# Substitutions in a minibinder against a bacterial S23 ribosomal protein

Target, bacterial S23 ribosomal protein: MVENKFNFEDLRVYQLVLELVDRIYELTKNWPREEVFGLTNQLRRAIVSILLNIAEGSSRTKKDFKHFLDLARGSLYECIACLQVALNQKYLSREEYQELYSRLQTVSKMISALKRSIK

Starting minibinder: SPEVDLEELGLDPDLYAQASFMQDEMRKDAKKGEIFNVFVRWAVARKDGDPEGIAAADRGFRGFTPEEFLAFYDAQLPILKEAIRRMKAAAAQ

Folding the sequences together gives this model.
């Protein structure tokens, strides 16, 4: 790797989101069948979108990267909203919700820090 | 449109490699290939801030059975994990 497009913070936030994708796919596989095109689909698409926007932005100009990080944060908020609905529907436990919320907060802080570091 | 030309999407090299590998794997089953095309269009529309494109993709997703859709997600997960493994191995060099 001549240029480290996957510098420590970029690689770390990308890896954390990858772990969240795996966790959410596992979590949602047993949700009610009625949610396949609803909440399950929406949440899975949202978490994957965070991953794709970080990856896409990391390969572009600094201005473009900031834009893709904004898109990633929007998808992160969508994940949280989906998880709140799922908690209210009792599709996941309070403990599972707090785990995911805390991990998403960490990703959000890393996105903010990364965005601030781009001049 | 039955098949997406990935080069027309303007993906960066790492995303293009992932999308191309996923497209090739999903095409082994006609329904998975069709669902993957809708997923790619949704991802591009989301990236571009295109609400009409997002709505069109949402309608496209609803054209498949739940079983077909879940099978697509089951196939997508190991492919995504393999892409992560490859990126991690490259970064370690």
């Amino acid at each position: 790797m001549v240029e480290n497009k996957f510098n420590f913070e970029d690689l770390r936030v990308y890896q954390l989101v990858l772990e969240l994708v795996d966790r959410i796919y596992e979590l949602t596989k047993n949700w009610p069948r009625e949610e396949v095109f609803g909440l399950t689909n929406q949440l899975r698409r949202a978490i994957v979108s965070i991953l794709l926007n970080i990856a896409e932005g990391s390969s572009r100009t600094k201005k473009d990267f900031k834009h893709f990080l904004d898109l990633a944060r929007g998808s992160l908020y969508e994940c949280i909203a989906c998880l709140q609905v799922a908690l209210n529907q009792k599709y996941l436990s309070r403990e599972e919700y707090q785990e995911l919320y805390s991990r998403l907060q960490t990703v959000s802080k890393m996105i903010s820090a990364l965005k601030r570091s781009i001049k | 449109s039955p098949e997406v030309d990935l080069e027309e999407l303007g993906l960066d090299p790492d995303l293009y490699a992932q999308a191309s590998f996923m497209q090739d794997e999903m095409r082994k089953d006609a329904k998975k290939g069709e669902i993957f095309n809708v997923f790619v269009r949704w991802a591009v529309a989301r990236k571009d801030g295109d609400p009409e494109g997002i709505a069109a993709a949402d309608r496209g997703f609803r054209g498949f059975t739940p079983e077909e859709f879940l099978a697509f997600y089951d196939a997508q997960l190991p492919i995504l994990k393999e892409a992560i493994r490859r990126m991690k191995a490259a970064a370690a060099q």

Every structure here is a model, and every statement about binding is a prediction computed from it, not a measurement.

## Candidate 1: Y73E and L77N

Both substitutions fall in binder helix 4. Y73 lies against target Y25 and R44 and hydrogen-bonds to target N41, while L77 rests on the same Y25. Predicted binding is reduced, so the starting design remains the incumbent, the best so far. The candidate cannot be placed reliably on the target. Lost hydrophobic packing is a plausible cause, but the two substitutions cannot be judged separately.

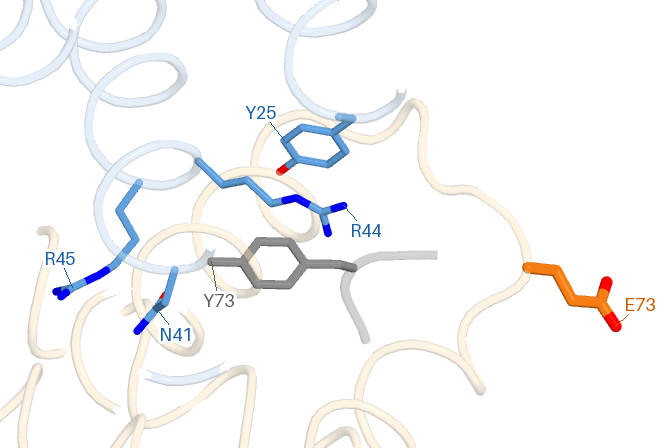
Y73E laid onto the earlier pose near target Y25, N41, R44 and R45, with the old side chain gray, the new one orange and target residues blue. These views use one predicted model apiece and draw its polar contacts as dashes; the text counts only contacts that most of the models share.

## Candidate 2: D14N

D14, in binder helix 1, only grazes target F6. With an amide replacing the acid, predicted binding is unchanged, and the incumbent stays. N14 finds no lasting partner, which suggests that this charge matters little in the starting pose.

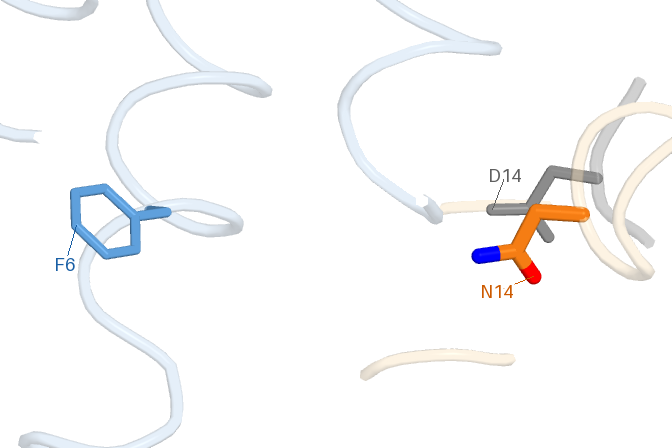
D14N beside target F6.

## Candidate 3: D12S and L70E

Binder loop residue D12 touches target S59 and sits near another acid, target E56. L70, in helix 4, leans on target V36. The pair is predicted to strengthen binding, and both substitutions are carried forward. S12 has no steady contact, while E70 forms a salt bridge with target R44. Removing a repulsion, adding an attraction, or both could account for the gain.

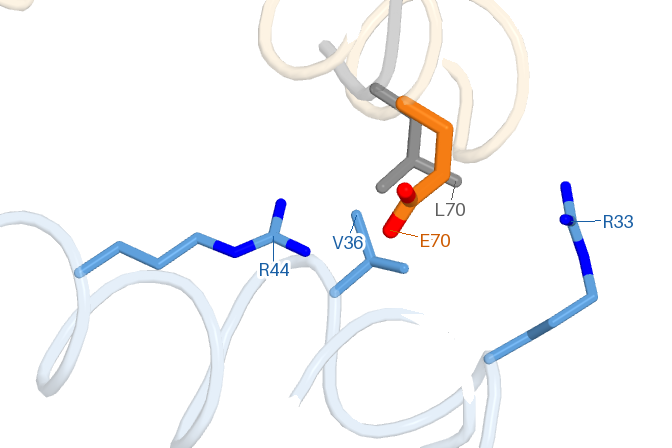
L70E with target R33, V36 and R44.

## Candidate 4: E70H

Histidine replaces the helix 4 glutamate that pairs with target R44. Predicted affinity falls sharply, so E70 stays. No dependable binding pose emerges. A mostly neutral histidine cannot supply the negative charge, so the lost salt bridge is the likely explanation.

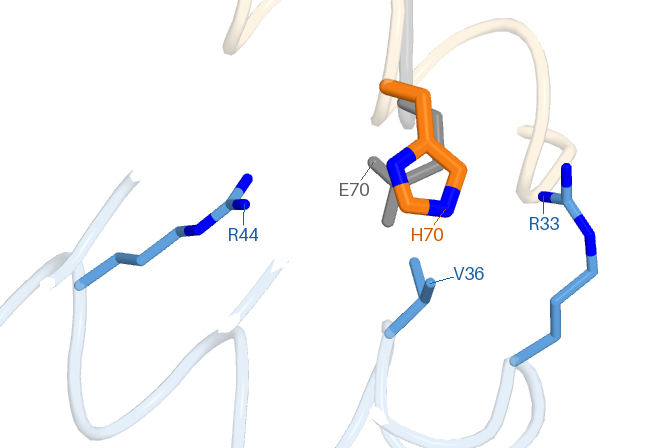
E70H with target R33, V36 and R44.

## Candidate 5: D58N

D58, in binder helix 3, forms a salt bridge with target R45. Asparagine is strongly disfavored by the calculation and is dropped. The model no longer settles on a reliable pose. Because the two side chains are nearly the same size and shape, the result points to charge as the feature that matters.

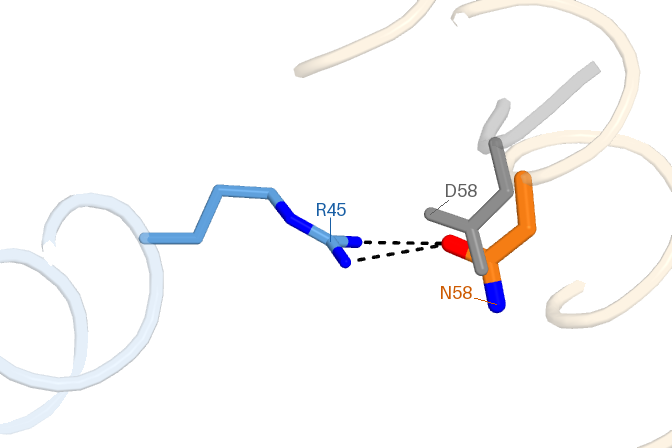
D58N beside target R45.

## Candidate 6: Q18L

Q18, in binder helix 1, makes only glancing contact with target Y14. Leucine is predicted to be harmless but brings no gain, so the incumbent stands. L18 brushes target L52, and binder S12 picks up hydrogen bonds to target E56. The leucine probably buries too little surface to matter.

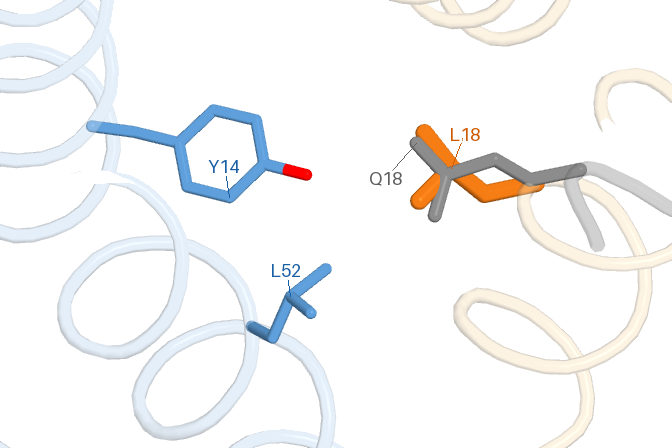
Q18L with target Y14 and L52.

## Candidate 7: V4A

V4 lies in a loop near the binder's N-terminus and has no steady contact with the target. Alanine is predicted to weaken binding, and valine is kept. A4 has no partner either. Elsewhere, binder F39 loses its packing against target R45, while binder M87 gains contact with target Y14. The effect may be indirect, since local contacts do not explain it.

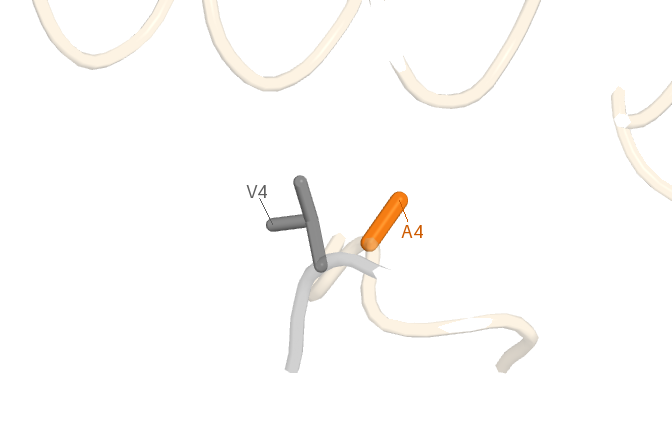
V4A, with no target residue close enough to draw.

## Candidate 8: D14N

In the incumbent, which now carries S12 and E70, binder D14 sits close to the like charge of target E9. Predicted binding is improved by asparagine, and this candidate takes over. N14 lightly touches target N7, F8 and S59. Relief of repulsion is the likely reason, and it fits candidate 2, where D14 had no such acidic neighbor. A substitution's value can depend on the design around it.

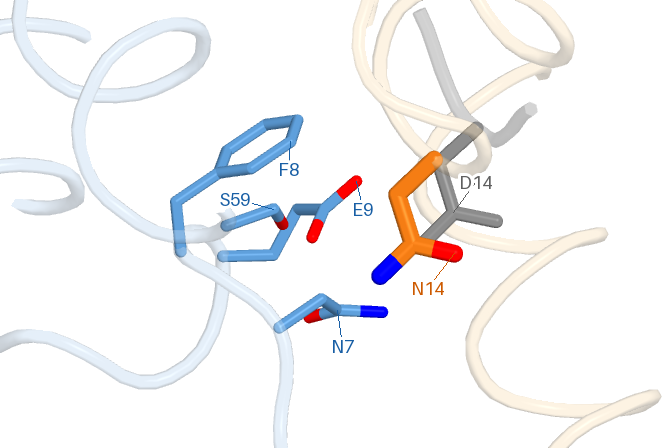
D14N with target N7, F8, E9 and S59.

## Candidate 9: I84G

I84, in binder helix 4, packs against target E9, Y14 and L18, and glycine removes that side chain entirely. Predicted affinity rises, so G84 joins the incumbent. It only skims target Y14 and Q15, but binder S12 now contacts target E56 and R60 and hydrogen-bonds to the E56 backbone. The local contacts do not explain the gain; the binder may be settling differently, to the benefit of its loop.

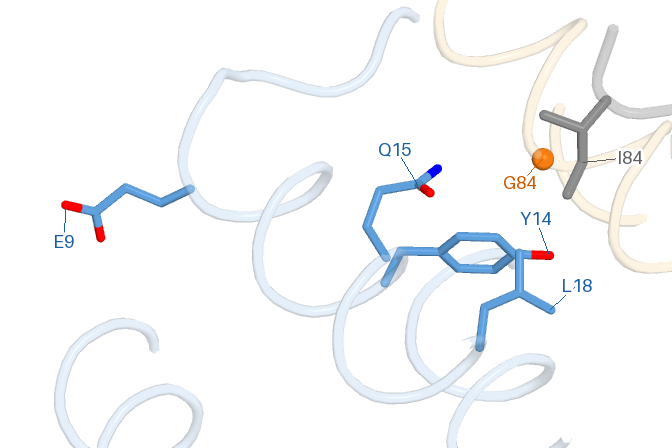
I84G with target E9, Y14, Q15 and L18.

## Candidate 10: R46L

R46, in binder helix 2, hydrogen-bonds to target S49 and S75 and forms a salt bridge with target E78. Leucine is predicted to be harmful and is not kept. L46 scarcely reaches the two serines, and binder S12, N14 and K81 also lose packing. This polar patch seems to need arginine's reach, charge and hydrogen-bond donors.

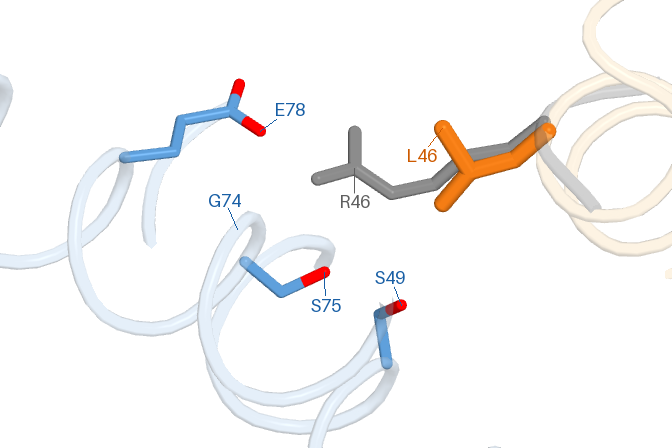
R46L with target S49, G74, S75 and E78.

## Candidate 11: L80H

L80, in binder helix 4, sits loosely over target Y14, L18, V21, V48 and L51. With histidine, predicted binding is greatly reduced, and the incumbent holds. H80 does pack against target L51, but contacts disappear elsewhere, including binder L15 with target A55 and binder K81 with target L18. A polar ring is probably costly in such hydrophobic surroundings, even where leucine's contacts look light.

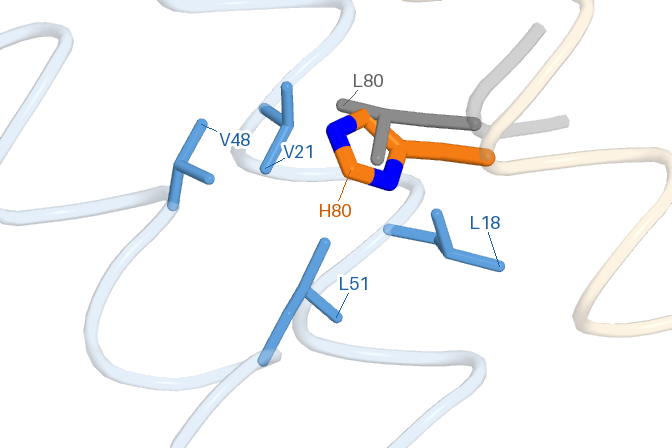
L80H with target L18, V21, V48 and L51.

## Candidate 12: K47R

K47, in binder helix 2, lies against target F68. Arginine leaves predicted binding unchanged, so lysine stays. R47 keeps that contact and comes near the positive charge of target R60. Either long side chain apparently serves for the packing, and the nearby like charge shows no clear net cost.

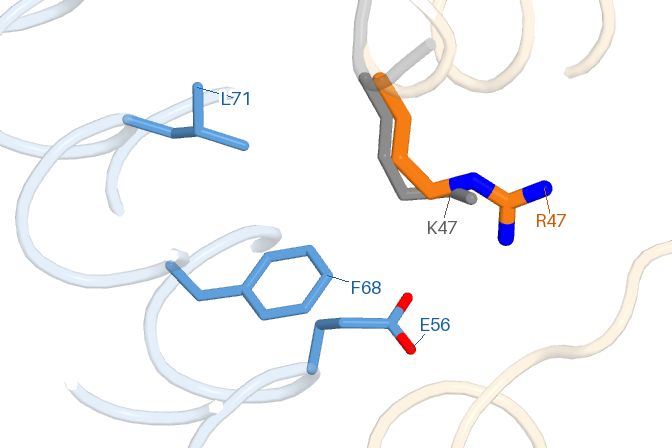
K47R with target E56, F68 and L71.

## Candidate 13: L15A

L15, in binder helix 1, contacts target L52, A55 and E56. Trimming it to alanine is neither favored nor disfavored by the calculation, and the incumbent remains. A15 touches only E56, while binder W42 gains contact with target S49, and binder L80 with target V48 and L51. That added packing may offset the loss.

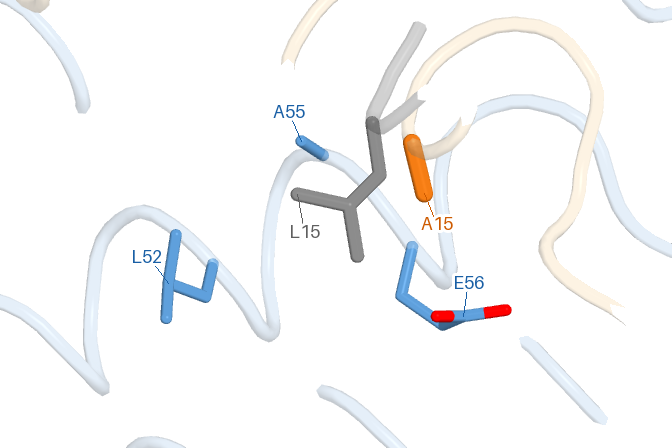
L15A with target L52, A55 and E56.

## Candidate 14: W42Q

W42, in binder helix 2, rests against target R45. Glutamine is predicted to weaken binding substantially and is discarded. Q42 still touches R45 and even hydrogen-bonds to it, but binder R46 now sits near that same positive charge and loses its hydrogen bond to target S49. A broad aromatic face probably suits the target arginine better than a flexible amide does.

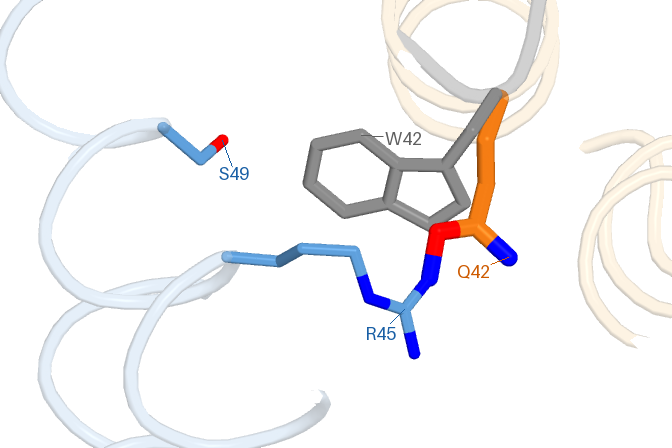
W42Q with target R45 and S49.

## Candidate 15: F69I

F69, in binder helix 4, packs against target V36, F37 and N41. Isoleucine is favored by the calculation and enters the incumbent. I69 contacts only V36, but hydrogen bonds to the target backbone appear, from binder R62 to target F37 and from binder S12 to target A55. The smaller side chain may let the binder seat itself better.

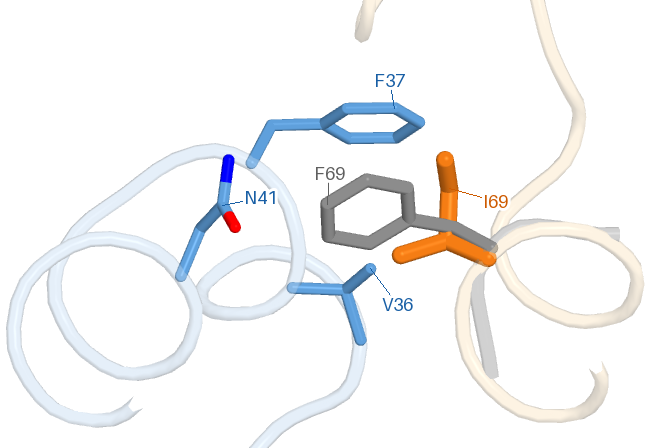
F69I with target V36, F37 and N41.

## Candidate 16: G84Y

G84, in binder helix 4, lies just within reach of target Y14, Q15 and L18. With tyrosine, predicted affinity holds level, so glycine is retained. Y84 packs against those residues and target L11, and hydrogen-bonds to Q15 and the L11 backbone. More contacts need not mean better predicted binding. Since a large ring fits here, size alone is unlikely to explain why isoleucine ranks below glycine.

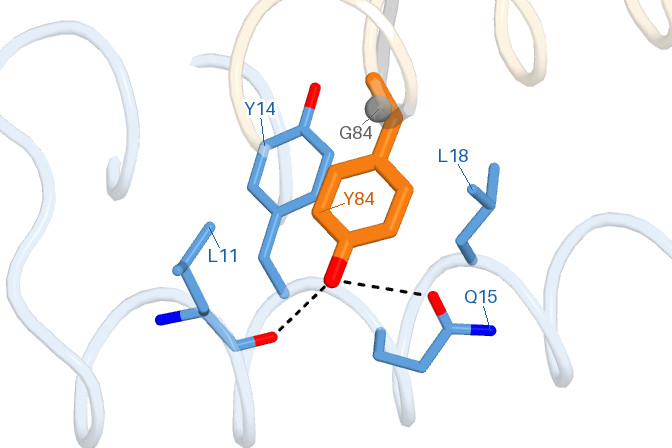
G84Y with target L11, Y14, Q15 and L18.

## Candidate 17: Q18Y

In the current incumbent, Q18 in binder helix 1 hydrogen-bonds to target Y14. Predicted binding is reduced with tyrosine, and glutamine stays. Y18 packs against target Y14 and L52 without that bond. Other contacts rearrange, with binder L77 leaving target Y25 and binder K81 losing its packing on target D22. The bulky ring may displace helix 4, which would fit the smaller leucine being tolerated in candidate 6, although in a different background.

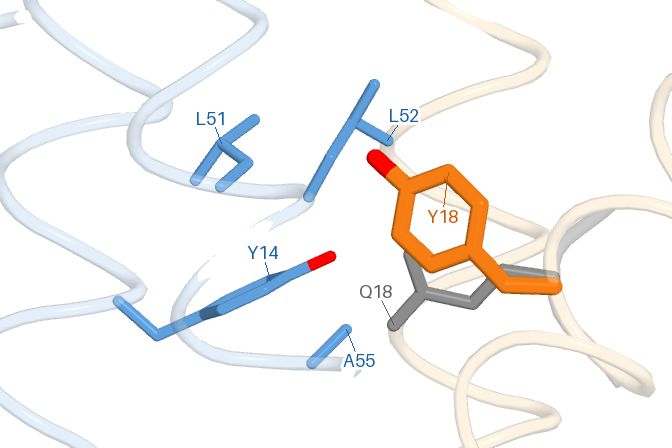
Q18Y with target Y14, L51, L52 and A55.

## The design with D12S, D14N, F69I, L70E and I84G

Candidate 15 is the best overall, with a confidently modeled interface and predicted binding far better than that of the starting design.

Final sequence: SPEVDLEELGLSPNLYAQASFMQDEMRKDAKKGEIFNVFVRWAVARKDGDPEGIAAADRGFRGFTPEEIEAFYDAQLPILKEAGRRMKAAAAQ

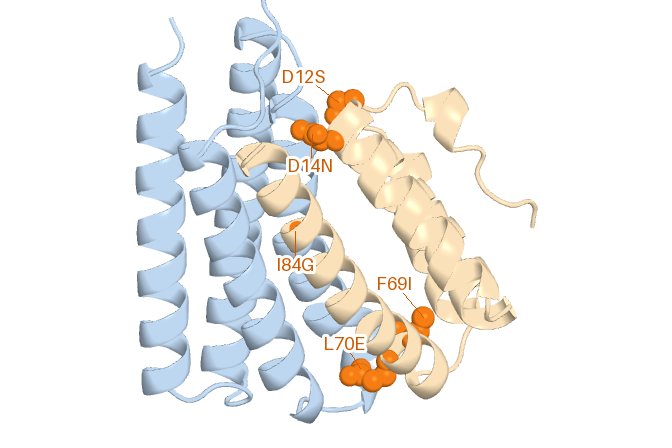
The whole final complex, with the target pale blue, the binder pale orange and the side chains that differ from the start as orange spheres.

## What this target wants from a binder

The predictions favor acids facing the target's adjacent arginines: binder E70 for target R44, and binder D58 for target R45. They also favor the aromatic W42 against target R45, the long, basic R46 at target S49, S75 and E78, and a nonpolar residue at binder position 80. Binder Y73 and L77, both on target Y25, are supported as a pair. In the final model, binder F39 and F61 also flank target R45, and binder E67, D74 and K81 form salt bridges with target R33, K29 and D22, respectively, though none of these is tested by substitution.

The calculation appears to prefer neutral polar residues where the binder approaches target acids, as with N14 and, less certainly, S12. It favors isoleucine over phenylalanine at binder position 69, and glycine or tyrosine over isoleucine at 84. Alanine at 15 and arginine at 47 are tolerated.

On these predictions, the things to avoid in the binder are neutralizing the salt bridges at 46, 58 and 70, putting polar side chains in place of W42, L80 or the Y73 and L77 pair, and placing tyrosine at 18. Even trimming V4, which has no steady target contact, carries a predicted cost.